Student: A helical tryptophan, ringed by binder side chains, stands out at this site on our target, the Antitoxin SocA-like Panacea domain-containing protein from Ligilactobacillus.

The target sequence is: MNKINIQNPIAVANFVIETANEENNPVTNLKLQKVLFFLQGYCLNKYNTPLIEGDFAKWQYGPVEEDVYREFKTLGSSLLTSPSITLKRTLDGTITLKKERIDLESNILAELKNVVKKIISKQAWELVELTHNHASWNDFKNDIFQRNVQDYSDEEIKECFSDNMTELGIDDE

The starting minibinder, 77 residues long, is: SEAARLLRLLEEGRLTARVLAEAFHVAGFGPDPATIDPEDFRMLAADVAHYSPEQREKMARFLKRELRKLLREMARQ

Structure prediction before any mutation:
Amino acid sequence: MNKINIQNPIAVANFVIETANEENNPVTNLKLQKVLFFLQGYCLNKYNTPLIEGDFAKWQYGPVEEDVYREFKTLGSSLLTSPSITLKRTLDGTITLKKERIDLESNILAELKNVVKKIISKQAWELVELTHNHASWNDFKNDIFQRNVQDYSDEEIKECFSDNMTELGIDDE
Amino acid sequence: SEAARLLRLLEEGRLTARVLAEAFHVAGFGPDPATIDPEDFRMLAADVAHYSPEQREKMARFLKRELRKLLREMARQ
């Protein structure tokens, strides 16, 4: 039985970064954010379940998961060629390396990898244009520009994805 | 007009992150550059900096189409 359950946002970000690197199409933070948003929409649409724990804020250039933004925020110009790996001190005082990773069955991971591959075939500005033309962003444009707006709801994320899935090259099968 | 100025810059191959932000605003997709969120703009600028010539041209063609459409609409008014 194929099941999605909610995952750590950094784990999903690491998955996207690794997939993009395998495709020789590394992402920036901007592109990463849009890929995560549409991947969330895919899971909400197909599985009626969010993939990514947390919310997407409505920023001036589209949706942003702020924990992921802060994690990969650097000097501002880097293609993301490596996943986030952190140092963790265990209770016995040793220091280990921790990479957050998705904990899902391999057939689900393969499915999600194929979805990511399709989304990253578009440039970030194309993904931004899809979100900006959708009512979930467009109806709130003035509030977004004034920085007085609520985050995306799950229904808005799902609708934005499903209304754009043909343009993204993703079938609802 | 601002649309005509931006169209000329794009036709000359002048596609900087700033020109992109201005064109996005005039085409109705983005905020006024004068009030733009610096963190949001930094992400946009960083992304555009990595574009290949082919990627820049695709974006430029899209923006030129939108600006020409706007200029036609303004002429009908």

Tutor: That is target W125, surrounded by binder Y51, K58, M59 and F62. Every structure and outcome we discuss is computed, with nothing measured.

Student: The first trial is T35→W/H50→M/Y51→H. Binder T35 grazes target Q60 and R147, H50 rests on target L79, and Y51 on W125. What happens?

Tutor: It is predicted to bind far worse, so the starting design remains the incumbent, our best so far. The variant cannot be placed reliably, which leaves its contacts and the responsible mutation unknown.

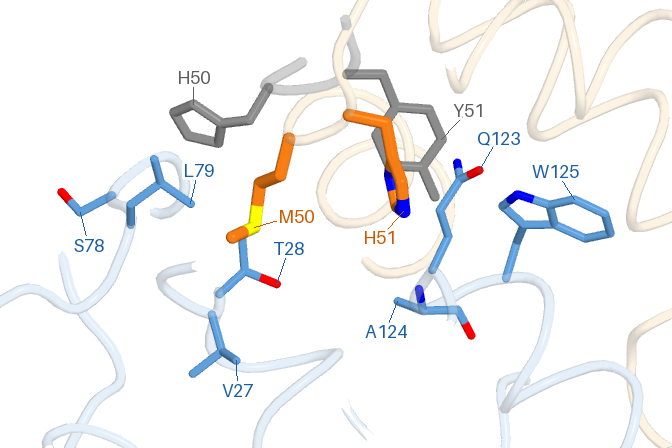
H50→M/Y51→H overlaid on the incumbent's pose near target L79 and W125, with old side chains gray, new ones orange and target residues blue. These views use one predicted model apiece and draw its polar contacts as dashes; some don't hold up in repeat predictions, and the text doesn't count them.

Student: What about P31→D/D47→Y/H50→F/Q55→N? Binder P31 lies against target Q60 and Y61, and H50 against L79. D47 hydrogen-bonds to target T28 and touches L30, while Q55 has a backbone hydrogen bond with target Q123.

Tutor: This is expected to reduce affinity greatly, and no dependable binding arrangement emerges. Tyrosine may be too bulky to replace the aspartate, though the other mutations could also matter.

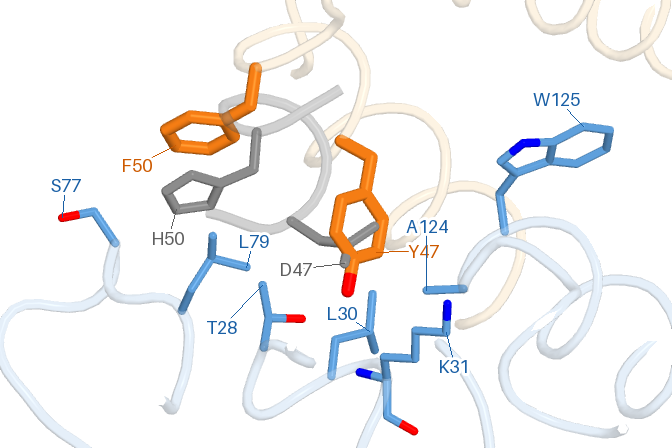
D47→Y/H50→F overlaid on the incumbent's pose beside target T28, L30 and L79.

Student: And D37→S/D40→S/Q55→E? Binder D37 brushes target R147, D40 brushes target W59 and Y61, and Q55 has its bond with Q123.

Tutor: The modelled interface deteriorates sharply. Yet S37 hydrogen-bonds to target Q60 and R147, and S40 meets Y61. The backbone bond with Q123 disappears, as does binder F29's packing against target H132. Those losses may outweigh the gains.

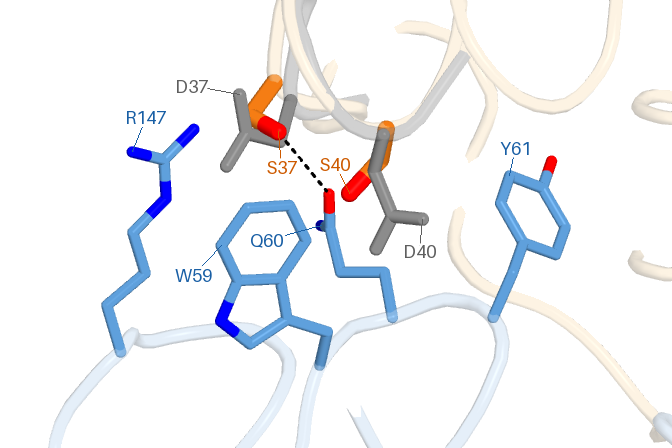
D37→S/D40→S with target W59, Q60, Y61 and R147.

Student: How does P31→H/M43→I/Y51→W fare? Binder P31 touches target Q60 and Y61, M43 nestles among target L30, W59 and Y69, and Y51 leans on W125.

Tutor: It is expected to be a much weaker binder. With no trustworthy placement, I can only suggest poor fit: branched isoleucine is less adaptable than methionine, and the other mutations add bulk.

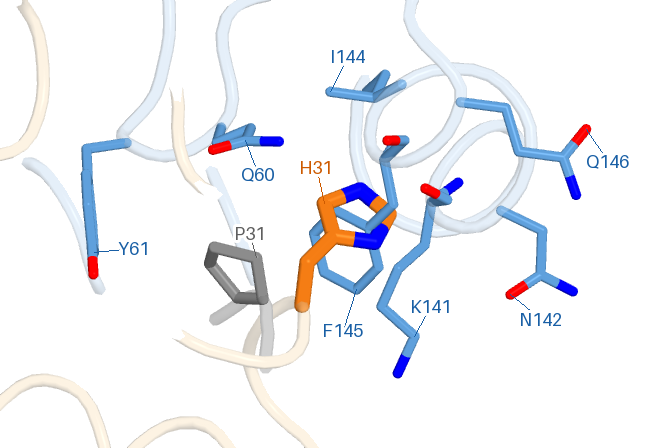
P31→H overlaid on the incumbent's pose near target Q60, Y61 and F145.

Student: Consider D37→H/Q55→S/F62→M. Binder D37 just reaches target R147, Q55 bonds with Q123, and F62 covers target W125 and E129.

Tutor: The set is predicted to be very harmful. H37 gains hydrogen bonds with target Q60 and R147, and M62 keeps the phenylalanine's partners. However, S55 only skims Q123 and W125, and binder F29 stops packing against target H132. Similar losses accompany D37→S/D40→S/Q55→E, so they may contribute.

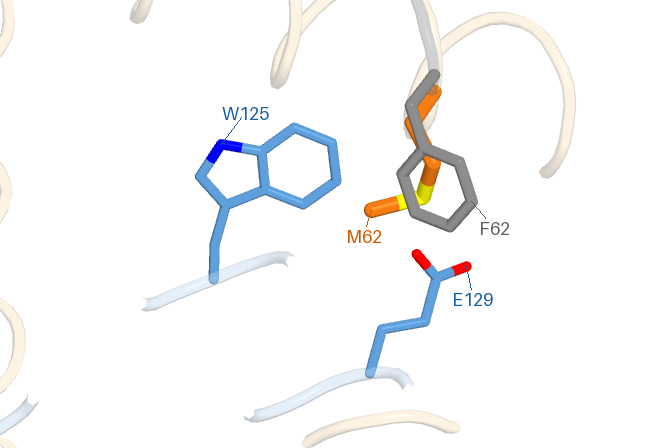
F62→M against target W125 and E129.

Student: What of D37→E/A46→N/M59→W? Binder D37 and A46 lightly touch target R147 and T28, respectively, and M59 presses on target W125.

Tutor: Predicted binding is far worse, and the complex is too uncertain to read. A tryptophan might crowd the binder residues around W125, but nothing isolates that effect.

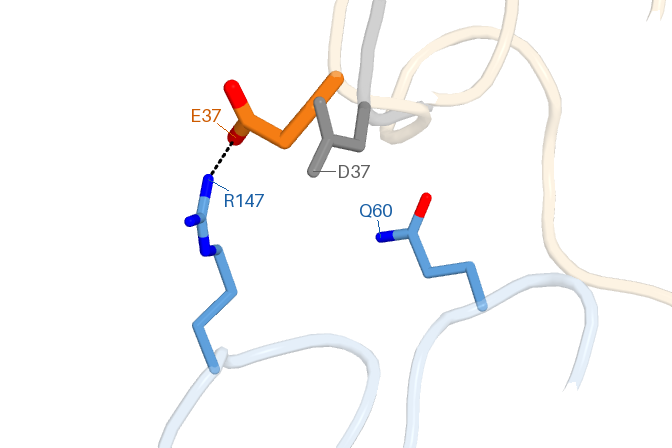
D37→E near target Q60 and R147.

Student: Next is M43→E/Y51→F/K58→R. Binder M43 sits among target L30, W59 and Y69. Y51 and K58 flank W125, with K58 also forming a salt bridge to target E126.

Tutor: It is expected to reduce affinity severely, with no reliable contacts to inspect. Putting a carboxylate among largely hydrophobic neighbors is one plausible cost.

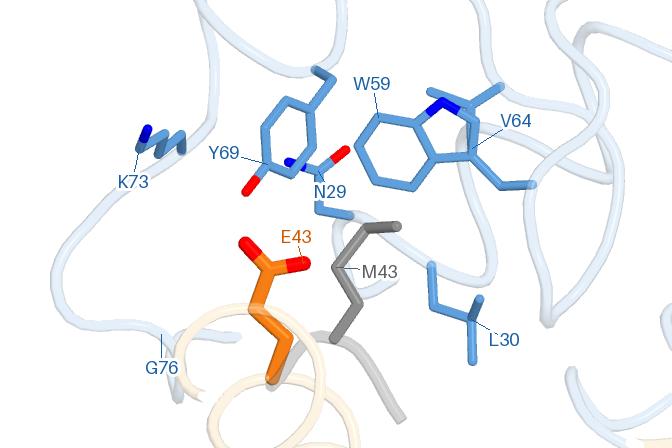
M43→E overlaid on the incumbent's pose among target L30, W59 and Y69.

Student: And D37→I/E39→T/M43→R/D47→E? Binder D37 grazes target R147, E39 pairs with target K73, M43 occupies that same patch, and D47 bonds to target T28.

Tutor: This is predicted to bind much worse, and its position on the target is unclear. The patch may dislike either charge at binder position 43, although neither is tested alone.

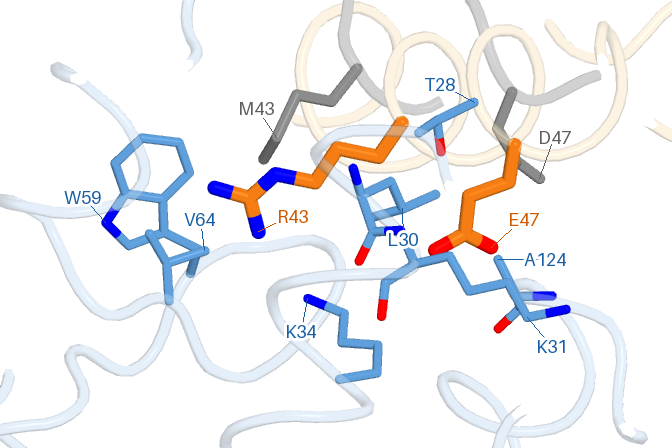
M43→R/D47→E overlaid on the incumbent's pose near target T28, L30 and W59.

Student: What about F29→Y/P31→I/D40→P/K58→E, still on the starting design? Binder F29 contacts target E129 and H132, and P31 contacts Q60 and Y61. D40 skims target W59 and Y61, while K58 touches W125 and pairs with E126.

Tutor: This is predicted to bind better and becomes the incumbent. Y29 lies among target Y61, H132, W137, K141 and F145, hydrogen-bonding to H132 and the Q60 backbone. P40 settles against target W59, Q60 and Y61, and binder H25 and F41 also engage Y61. I31 has no lasting contact, E58 loses the salt bridge, and Q55 loses its backbone bond. Tyrosine's hydroxyl and proline's nonpolar ring plausibly suit this aromatic, partly polar surface, but credit belongs to the whole set.

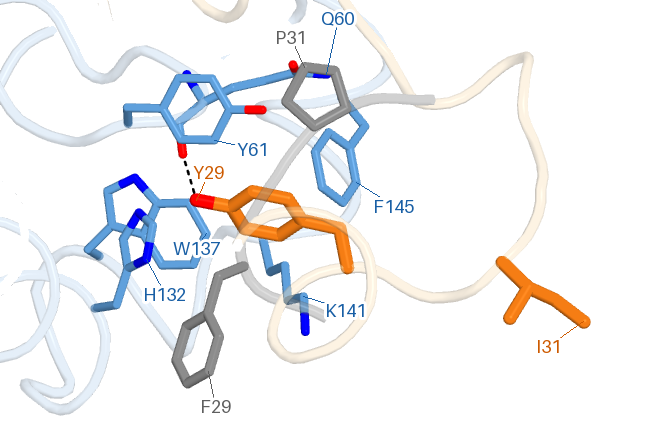
F29→Y/P31→I, with the old binder overlaid on the new pose, near target Q60, Y61, H132 and W137.

Student: From there comes F24→A/H25→N/F41→W. Binder F24 spans target Y61, W125 and V128, while H25 hydrogen-bonds to Y61 and F41 rests against it.

Tutor: The modelled interface deteriorates greatly. N25 and W41 still engage Y61, but A24 has no steady partner, and binder G28 and Y29 lose contacts with target K141. Removing a ring that bridges two parts of the site is a likely cause.

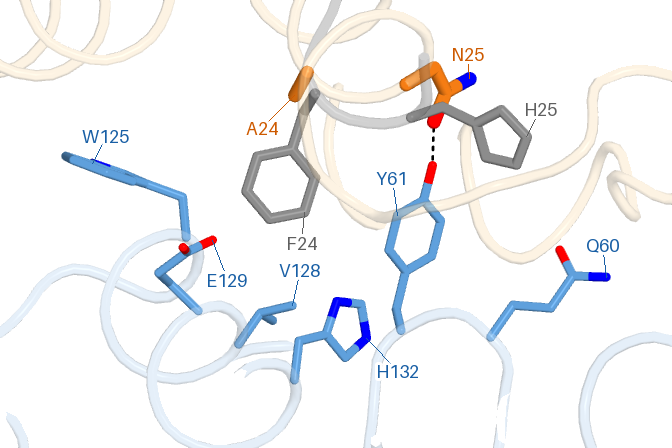
F24→A/H25→N with target Y61, W125 and V128.

Student: How about F41→V/D47→K/F62→Y? Binder F41 touches target Y61, D47 meets target T28 and L30, and F62 lies over W125 and E129.

Tutor: It is expected to be a far weaker binder, with no credible docking arrangement. Target K31 is near binder position 47, so a lysine there might be repelled as well as disturbing the bond to T28.

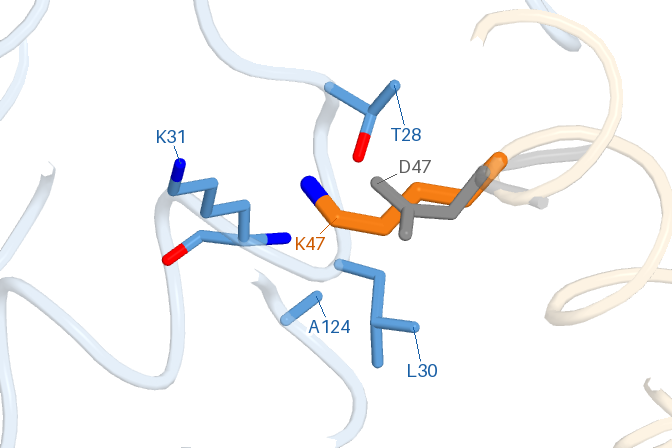
D47→K overlaid on the incumbent's pose beside target T28, L30 and K31.

Student: Then T16→S/I31→N/E66→R. None of these binder residues consistently touches the target in the incumbent.

Tutor: The combination is expected to enhance affinity, and all three mutations carry forward into the new incumbent. R66 forms a salt bridge with target E129, while S16 and N31 have no stable target contacts. Turning a like charge into an opposite one is the simplest explanation, though the others could act indirectly.

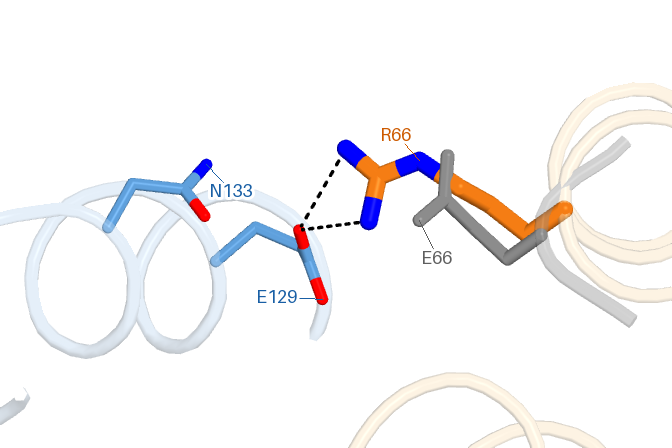
E66→R with target E129 and N133.

Student: What does H25→N/I36→V/Y51→W do? Binder H25 bonds to target Y61, I36 grazes target Q60, and Y51 lies against target Q123 and W125.

Tutor: It is predicted to be very harmful. N25 bonds to Q60 instead, V36 still grazes Q60, and W51 keeps Q123 but leaves W125. Binder D37 and F41 also lose their packing against Q60 and Y61, respectively. A looser hold on both Y61 and W125 may be responsible.

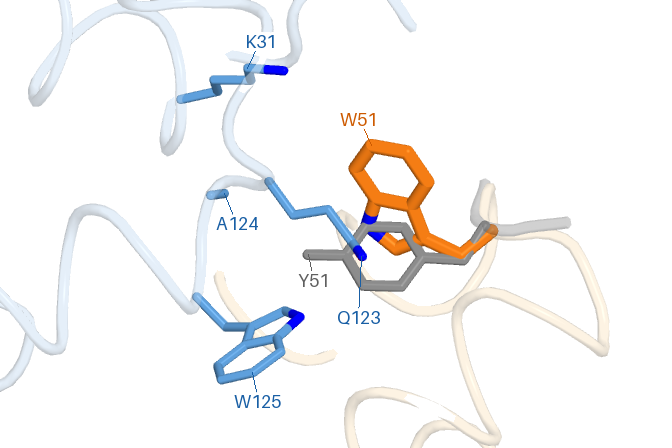
Y51→W near target Q123, A124 and W125.

Student: And R18→E/G28→I/R42→A? Binder G28 has a backbone hydrogen bond with target K141, and neither arginine has a regular target partner.

Tutor: It is predicted to be harmless but no real gain, so the incumbent stays. I28 keeps that bond and reaches target Y61, H132 and W137. Binder Y29 gains a bond to the K141 backbone, but gives up its Y61 packing and its bonds to Q60 and H132. The two neighbors may compete for one surface.

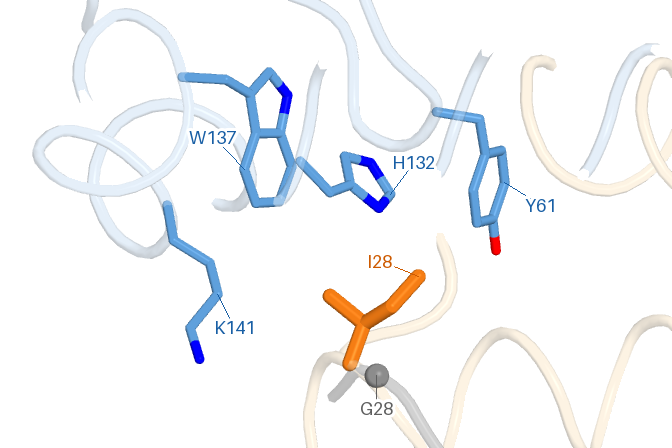
G28→I among target Y61, H132, W137 and K141.

Student: What about F24→S/Y29→R/I36→L/R66→K? Binder F24 spans target Y61, W125 and V128, and Y29 sits among target Q60, Y61, H132, W137 and K141. I36 brushes Q60, and R66 pairs with E129.

Tutor: This is predicted to bind far worse. K66 preserves the salt bridge and L36 remains peripheral, but S24 makes no lasting contact and R29 has only a backbone bond with K141. Binder H25 also loses its bond to Y61. Removing both aromatic rings probably leaves the interface underfilled.

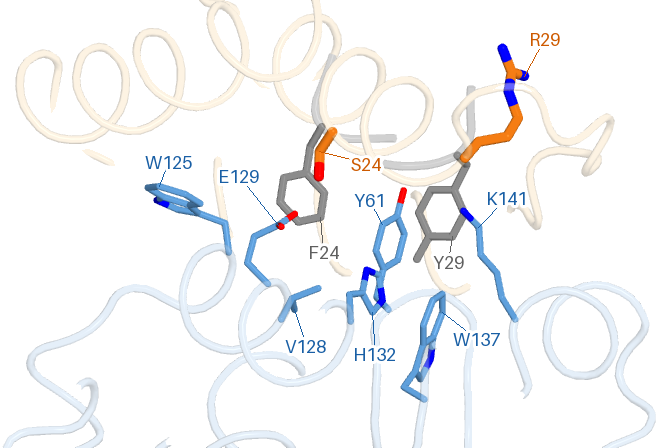
F24→S/Y29→R with target Y61, W125, H132 and W137.

Student: Which design comes out best overall?

Tutor: The incumbent carrying T16→S/F29→Y/P31→N/D40→P/K58→E/E66→R, which is predicted to bind far better than the start.

Its sequence is: SEAARLLRLLEEGRLSARVLAEAFHVAGYGNDPATIDPEPFRMLAADVAHYSPEQREEMARFLKRRLRKLLREMARQ

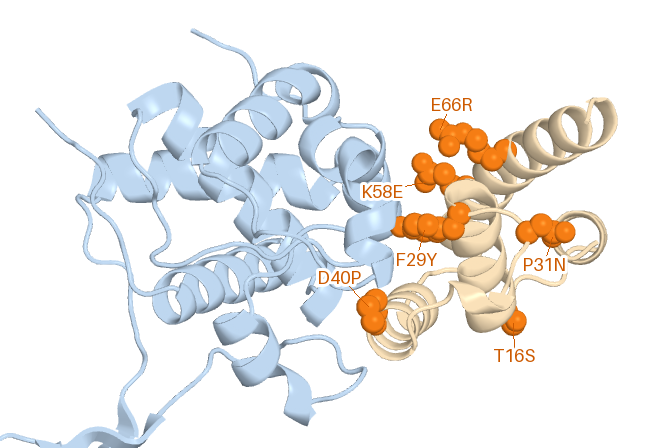
The final complex, with the target pale blue, the binder pale orange and side chains that differ from the start as orange spheres.

Student: So what does this target want from a binder?

Tutor: The predictions favor close coverage of target Y61 and W125. On the binder, that means phenylalanine at 24 bridging them, H25, P40, F41 and L44 around Y61, and Y51, M59 and F62 around W125. Binder position 29 appears to suit an aromatic that can hydrogen-bond, and 43 a flexible hydrophobic chain against target L30 and Y69. The favored polar partners are aspartate at 47 for target T28 and a positive charge at 66 for target E129.

The predictions argue against shrinking binder F24, putting a charge at 29 or 43, and replacing D47 or Y51. Because mutations always come in groups, these preferences are inferences, and a retained mutation need not be helpful: binder E58 sits near the like charge of target E126. Extra hydrogen bonds around binder position 37 do not rescue the modelled interface when other contacts slip, so preserving the packing looks like the first priority.